The target is a cytoplasmic protein from Streptococcus, or possibly one domain of it.

Target sequence: MELKDFELNPEFVGKAVYQGVERAPRQVNGKPGTYTRHVLVNEKHGIFHVITPTLNKAFEFGQEVEIDGDCSFYEDYFYGRDVSPSMNVFAVGLKLVGGK

Starting minibinder: NPPGDSPEEARRRREARWQLREIGKALRRLKREGMKEKSDEALRHLAIAEKLLRVSLELAEEAVRFLIRIVIELLKEWRASQ

Backbone model:
Amino acid sequence: MELKDFELNPEFVGKAVYQGVERAPRQVNGKPGTYTRHVLVNEKHGIFHVITPTLNKAFEFGQEVEIDGDCSFYEDYFYGRDVSPSMNVFAVGLKLVGGK
Amino acid sequence: NPPGDSPEEARRRREARWQLREIGKALRRLKREGMKEKSDEALRHLAIAEKLLRVSLELAEEAVRFLIRIVIELLKEWRASQ
């Protein structure tokens, strides 16, 4: 059983405020593709990263977002040492809270 | 075991240090991209946060939580000004 098989409840991640993007891995769980590393912040988790396939929408500073669809913990061996010791997530998507 | 030596406390200190580094990145991004040419009040809050961050590298998890709130407020203030 790998960490990627450990599904998260999106409500555990919760609503967060968008900060921007940082360098993303070129593959996730052995699947090459185009990914985006979203940088989010909330009081529950502090600053944390959510990796998704690159979406057809963009987010801006200060927008409130939430997980859209399935998510799981993500272990980033290929990005190196700049991941949270406790919180790094892969999700199928992100959306604005309330669709706005 | 002394409080500083437990595995759980070591993990929390490592996470706090990681958070402080990430807060520094957030403040630099706000300064360059989000807060450029903003009000004097926003620039003062940014400067206070940067000074507190330097001191907080030596402080406890409470400082991290306070700094996270400042980052969130600066981000929301920027969005409200658009």

Every structure and binding effect described here is a computational prediction rather than a measurement.

Round 1 tries R14H/K25D/R69D. The binder's Arg14 grazes target Pro85, while its Lys25 and Arg69 form salt bridges with target Glu22 and Glu43, respectively. The set is classed as affinity-reducing in prediction. No reliable pose emerges, plausibly because both salt bridges give way to acids facing acids.

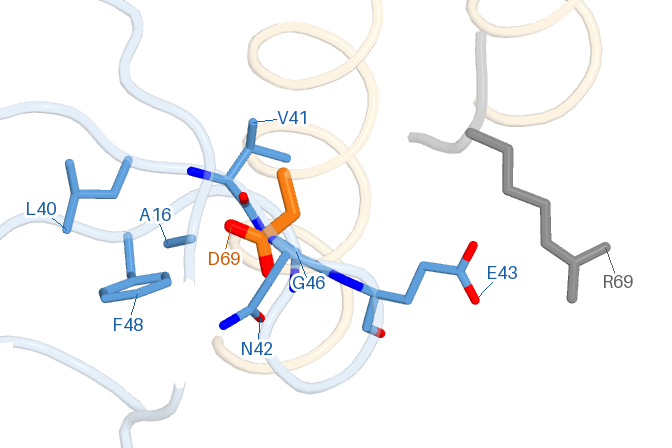
R69D near target Val41, Asn42 and Glu43, overlaid on the starting pose, with the old side chain gray, the new one orange and target residues blue. Throughout, dashed lines are the polar contacts of just the one model drawn; only those that persist from model to model count as bonds in the text.

Round 2 tries R14A/E22P/L75M. Binder Arg14 brushes target Pro85, binder Glu22 lies against target Ile47 and near the target's own Glu22, and binder Leu75 rests on target Val17, Gln19 and Phe61. There is reason to expect weaker binding. The placement is uncertain; proline may distort the binder's first helix, though no edit is isolated.

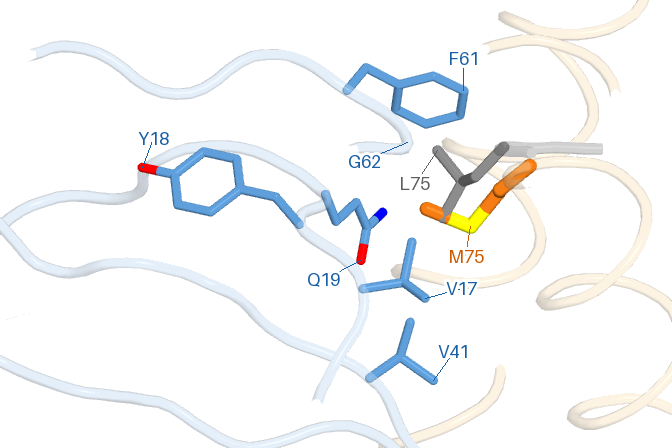
L75M beside target Val17, Gln19 and Phe61.

Round 3 tries R11F, where the binder's arginine only skims target Pro85. Once it is made, the binder is predicted to grip more loosely than the starting design. No dependable pose is found, which so marginal a contact does not explain.

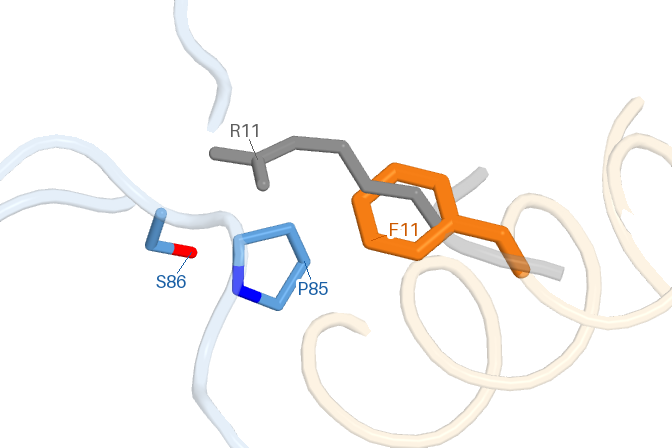
R11F near target Pro85 and Ser86.

Round 4 tries E15K/E22M/S56N. Binder Glu15 hydrogen-bonds to target Ser84 and Ser86, binder Glu22 sits between target Ile47 and Glu22, and binder Ser56 is in a loop with no lasting contact. The computed verdict is greatly improved binding, and this variant becomes the current lead. Binder Met22 keeps the Ile47 contact, Lys15 just reaches target Pro85 and Ser86, and Asn56 stays free. Binder Trp18 trades target Val83 for Ser86, which also gains a hydrogen bond from binder Gln19. Replacing a repelled acid with a nonpolar side chain beside Ile47 is a likely contributor, but the edits are not tested separately.

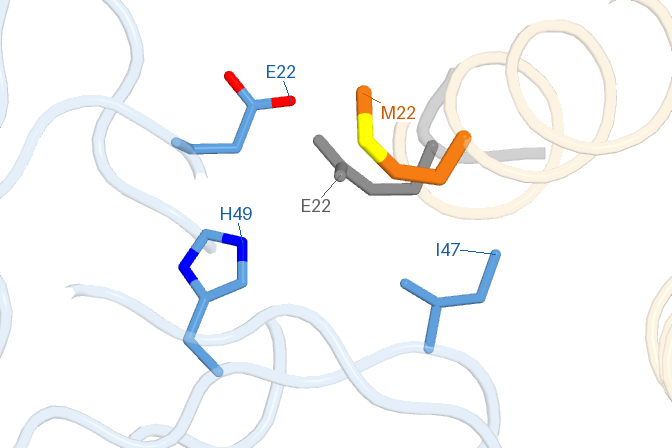
E22M with target Glu22, Ile47 and His49.

Round 5 tries R29E/I72E/L75P. Binder Arg29 leans on target Phe61, Ile72 on target Val41, Asn42 and Glu43, and Leu75 on target Val17 and Phe61. Predicted affinity stands far below that of the current lead. No credible pose remains, perhaps because an acid meets target Val41 and Glu43 while proline disrupts the binder's third helix.

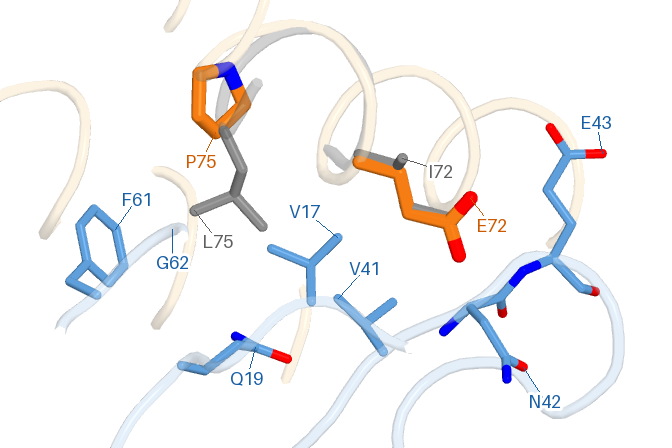
I72E/L75P overlaid on the earlier pose, near target Val17, Val41, Glu43 and Phe61.

Round 6 tries W18F/R21E/W78L. Binder Trp18 spans target Ile47, His49, Ser84, Pro85 and Ser86, binder Arg21 has no steady partner, and binder Trp78 touches target Phe61. The prediction classes this as affinity-reducing. Binder Phe18 reaches only Pro85 and Ser86, Glu21 is unengaged, and Leu78 still meets Phe61, which exchanges binder Arg29 and Leu30 for Arg79 and Gln82. The smaller ring at 18 may cover too little of the target.

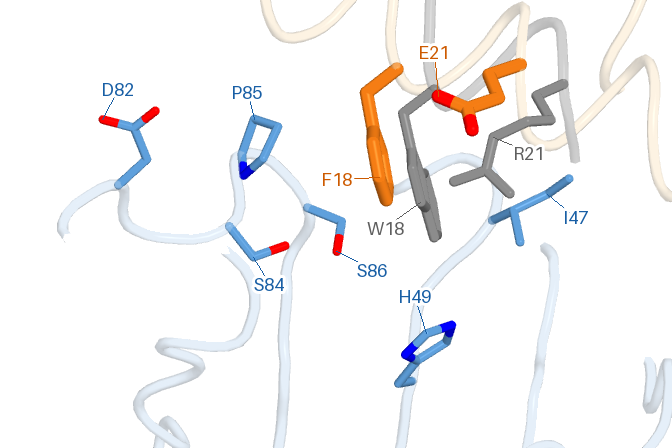
W18F/R21E near target Ile47, His49, Asp82 and Pro85.

Round 7 tries Q19A. The binder's glutamine lies against target Ile47 and hydrogen-bonds to its backbone and to target Ser86. Binding is expected to be much weaker. The model finds no settled pose, suggesting that these bonds, which an alanine side chain cannot make, help position the helix.

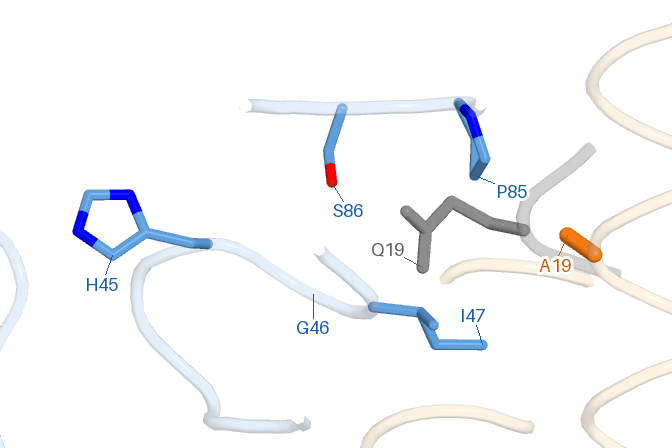
Q19A beside target Gly46, Ile47 and Ser86.

Round 8 tries R29V, where the binder's arginine rests on target Phe61. With valine, the binder is predicted to hold far more loosely than the current lead. Val29 still touches Phe61 and binder Leu75 adds target Gly62, so the contacts do not explain the drop. Arginine's reach and flat charged group may suit the ring better, and valine is a poor helix former.

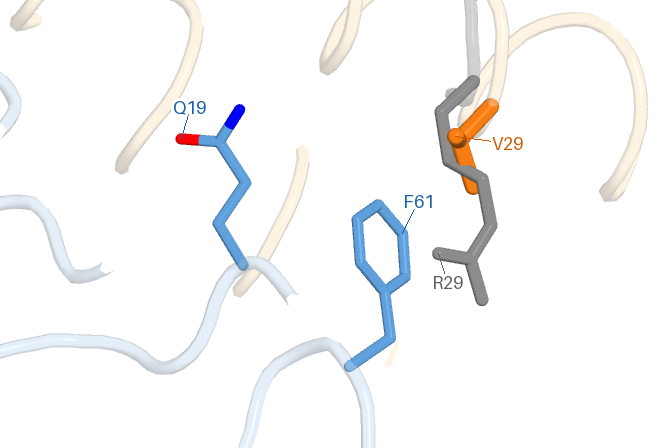
R29V with target Gln19 and Phe61.

Round 9 tries E33A/L75K/R79N. Binder Glu33 touches target Phe61, and binder Leu75 touches target Val17 and Phe61. Binder Arg79 lies along target Glu60, Gly62 and Gln63, with a salt bridge to Glu60. The modelled verdict is sharply reduced binding. No pose is trustworthy; a charge on the nonpolar Val17 and Phe61 patch is one plausible cause, and the loss of arginine's contacts another.

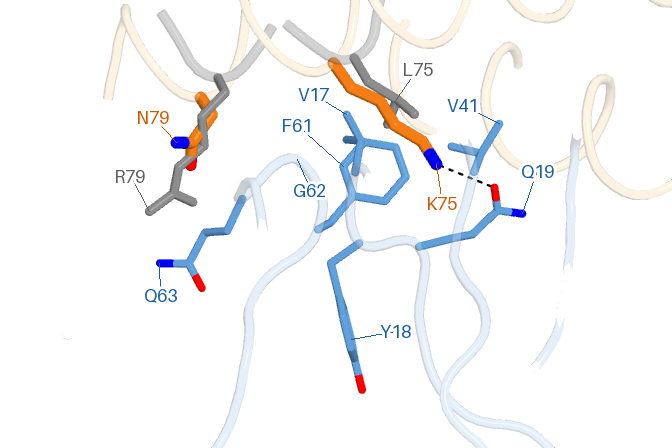
L75K/R79N near target Val17, Phe61, Gly62 and Gln63.

Round 10 tries W18F/K25I/W78Y. Binder Trp18 stretches from target Ile47 and His49 to the Pro85 loop, binder Lys25 pairs with target Glu22, and binder Trp78 meets target Phe61. Computed affinity falls below that of the current lead. Binder Phe18 again keeps only Pro85 and Ser86, Ile25 loses touch with the target, and Tyr78 retains Phe61. The reduced coverage and missing salt bridge could each matter.

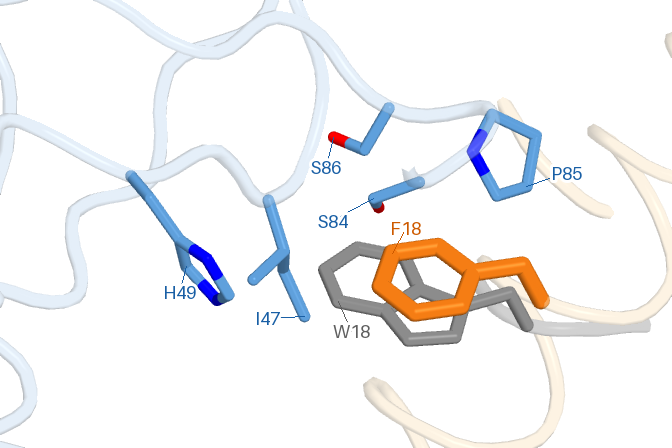
W18F with target Ile47, His49, Ser84, Pro85 and Ser86.

Round 11 tries I72L, where the binder's isoleucine sits on target Val41, Asn42 and Glu43. The edit is predicted to be affinity-enhancing and joins the current lead. Leucine touches the same residues, while binder Arg79 loses its salt bridge to target Glu60. The contacts alone do not explain the gain, but leucine may fit the site better and generally favors helices more.

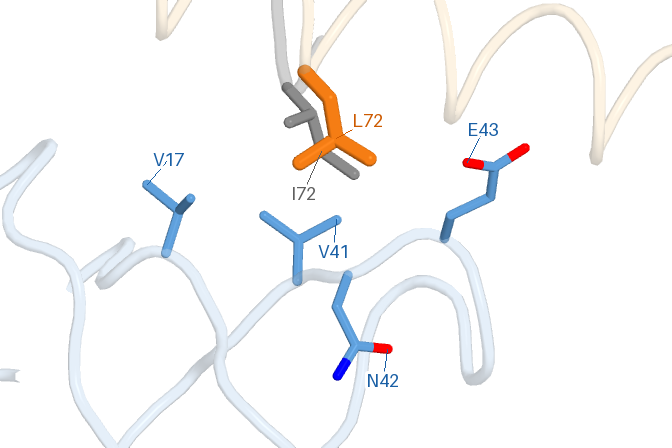
I72L with target Val17, Val41, Asn42 and Glu43.

Round 12 tries R14Y, where the binder's arginine makes glancing contact with target Pro85. Binding is expected to be neither appreciably stronger nor weaker, and the edit is not kept. Tyrosine lies more fully against the proline, a common pairing that apparently adds little here.

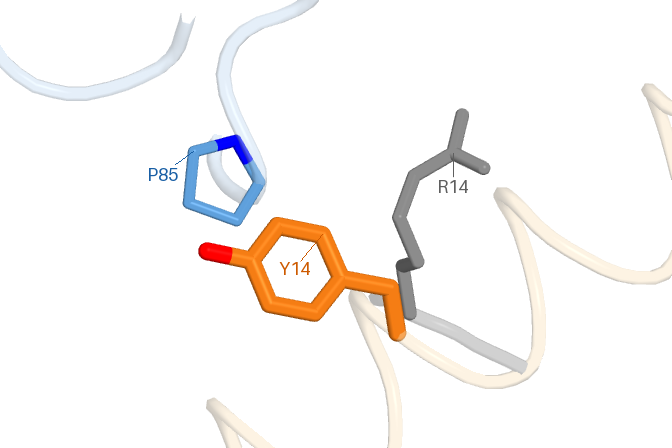
R14Y beside target Pro85.

Round 13 tries Q19Y, replacing the binder glutamine that bonds to target Ser86 and the Ile47 backbone. Once it is made, the predicted grip is far looser than the current lead's. No convincing pose appears. With alanine also faring badly, the site seems to need glutamine's particular length and amide group.

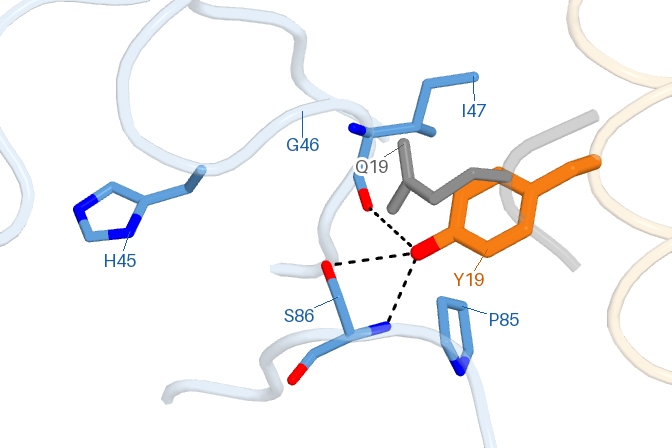
Q19Y beside target Gly46, Ile47 and Ser86.

Round 14 tries E8D/R14Y/F66D/W78Y. Binder Glu8 and Phe66 have no stable target contacts, Arg14 grazes target Pro85, and Trp78 rests on target Phe61. The predicted verdict is improved binding, and all four edits enter the current lead. Binder Tyr14 settles on Pro85, Tyr78 keeps Phe61, neither aspartate engages the target, and binder Gln19 loses its bond to target Ser86. Since R14Y alone was about neutral, the gain presumably involves the other edits, but the contacts do not show how.

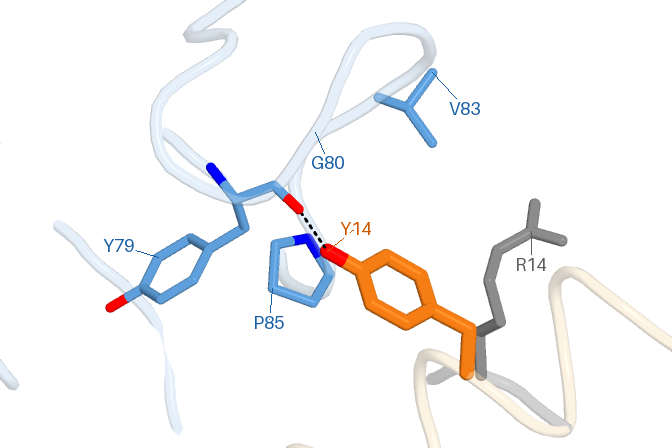
R14Y near target Tyr79, Val83 and Pro85.

Round 15 tries L72Y, where the binder's leucine covers target Val17, Val41, Asn42 and Glu43. Modelled affinity stands below that of the current lead. Tyrosine keeps those neighbors, but the first helix changes partners. Binder Trp18 gains target Glu22 and Phe78, and the binder's Met22 backbone bonds to target Gln19. Meanwhile binder Gln19 loses target Ile47, and binder Lys25 loses its salt bridge. The bulky ring probably shifts the binder away from these anchors.

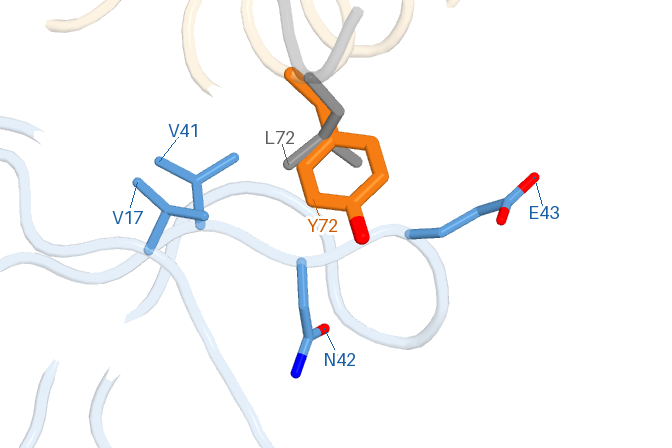
L72Y with target Val17, Val41, Asn42 and Glu43.

Round 16 tries R21M/R29K/L75V. Binder Arg21 has no regular partner, Arg29 touches target Phe61, and Leu75 touches target Val17 and Phe61. The set is computed to be strongly affinity-reducing. Binder Met21 stays free, Lys29 keeps Phe61, Val75 keeps both partners and adds target Gly62, and binder Gln19 regains target Ser86. These contacts offer no explanation, though shorter side chains may fit less snugly around Phe61.

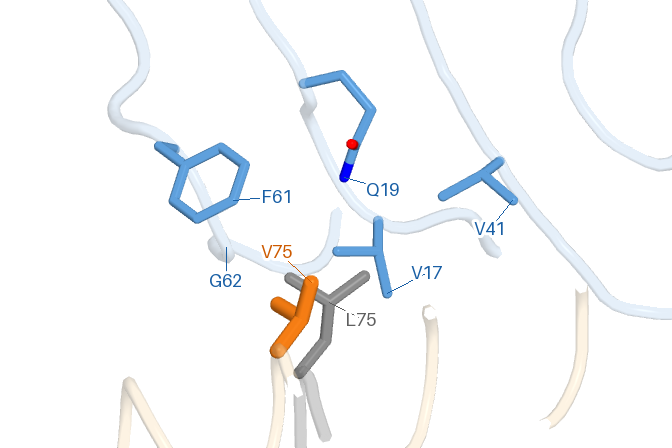
L75V with target Val17, Phe61 and Gly62.

Round 17 tries R11H/K15Q/M22Y/L30V. Binder Arg11 brushes target Val83, while binder Lys15, Met22 and Leu30 rest on target Pro85, Ile47 and Phe61, respectively. There is reason to expect weaker binding. Binder His11 and Gln15 touch Pro85, and Val30 keeps Phe61. Binder Tyr22 lies against target Glu22, Val39 and Ile47 and hydrogen-bonds to target Gln19, Glu22 and His49. The added contacts leave the decline unexplained, although burying polar groups can cost more than their bonds return.

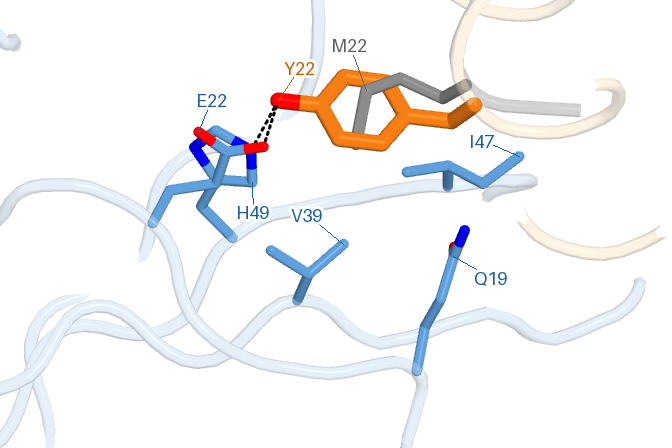
M22Y with target Gln19, Glu22, Val39, Ile47 and His49.

Round 18 tries K15A/M22S/K25D. Binder Lys15 touches target Pro85, binder Met22 touches target Ile47, and binder Lys25 pairs with target Glu22. The variant is predicted to grip much more loosely than the current lead. Binder Ala15 and Ser22 keep their partners, but Asp25 now faces the like charge of Glu22. That repulsion and serine's scant nonpolar surface are both likely costs.

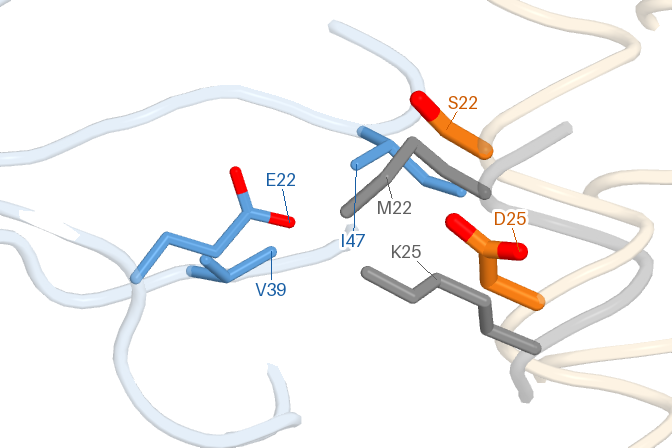
M22S/K25D with target Glu22, Val39 and Ile47.

Round 19 tries R11A/R21F/I68S. Binder Arg11 skims target Val83, Arg21 has no persistent contact, and Ile68 nestles against target Val41, Gly46 and Ile47. The computed verdict is greatly reduced binding. No reliable pose is obtained, plausibly because serine cannot fill isoleucine's nonpolar site, though the other edits may contribute.

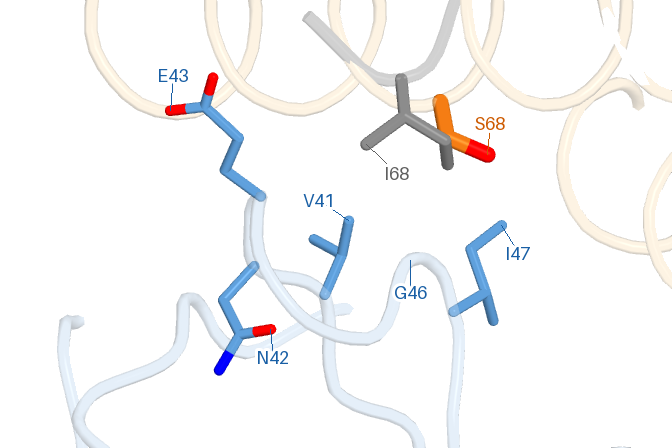
I68S near target Val41, Gly46 and Ile47.

The best design overall comes from round 14 and carries E8D/R14Y/E15K/E22M/S56N/F66D/I72L/W78Y. It is predicted to bind far better than the start, with a confidently modelled interface.

Final sequence: NPPGDSPDEARRRYKARWQLRMIGKALRRLKREGMKEKSDEALRHLAIAEKLLRVNLELAEEAVRDLIRIVLELLKEYRASQ

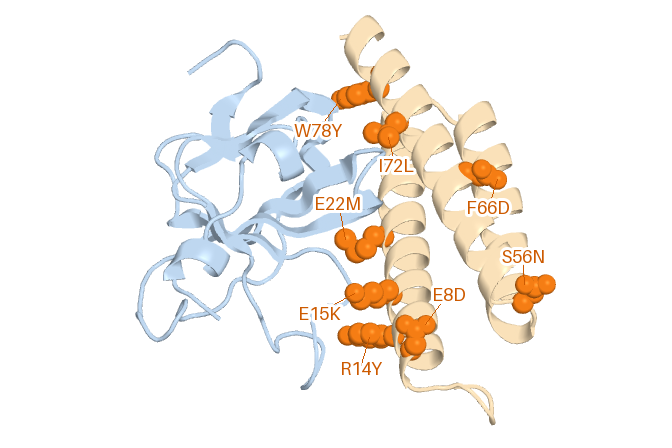
The final complex, with the target pale blue, the binder pale orange and side chains that differ from the start as orange spheres.

The predictions favor a binder whose first and third helices cover the target's nonpolar strand residues and neighboring loops. Around target Ile47, they favor binder Gln19 to bond with the backbone, Trp18 to reach across His49 and Pro85, and nonpolar Met22 and Ile68. Binder Leu72 suits target Val17 and Val41 better than isoleucine or tyrosine does. Target Phe61 is ringed by binder Arg29, Leu30, Leu75 and Tyr78, and binder Lys25 and Arg69 complement target Glu22 and Glu43. Evidence from single edits is clearest for binder Gln19, Arg29 and Leu72; the other preferences rest on combined edits and modelled contacts.

The predictions argue against acids facing target Glu22 or Glu43, prolines within the binding helices, and charged or small polar residues on the nonpolar patches. They also disfavor shrinking binder Trp18 or Arg29, replacing binder Gln19, and putting phenylalanine at binder position 11 or a bulky ring at 72, even where the contacts look as plentiful as before.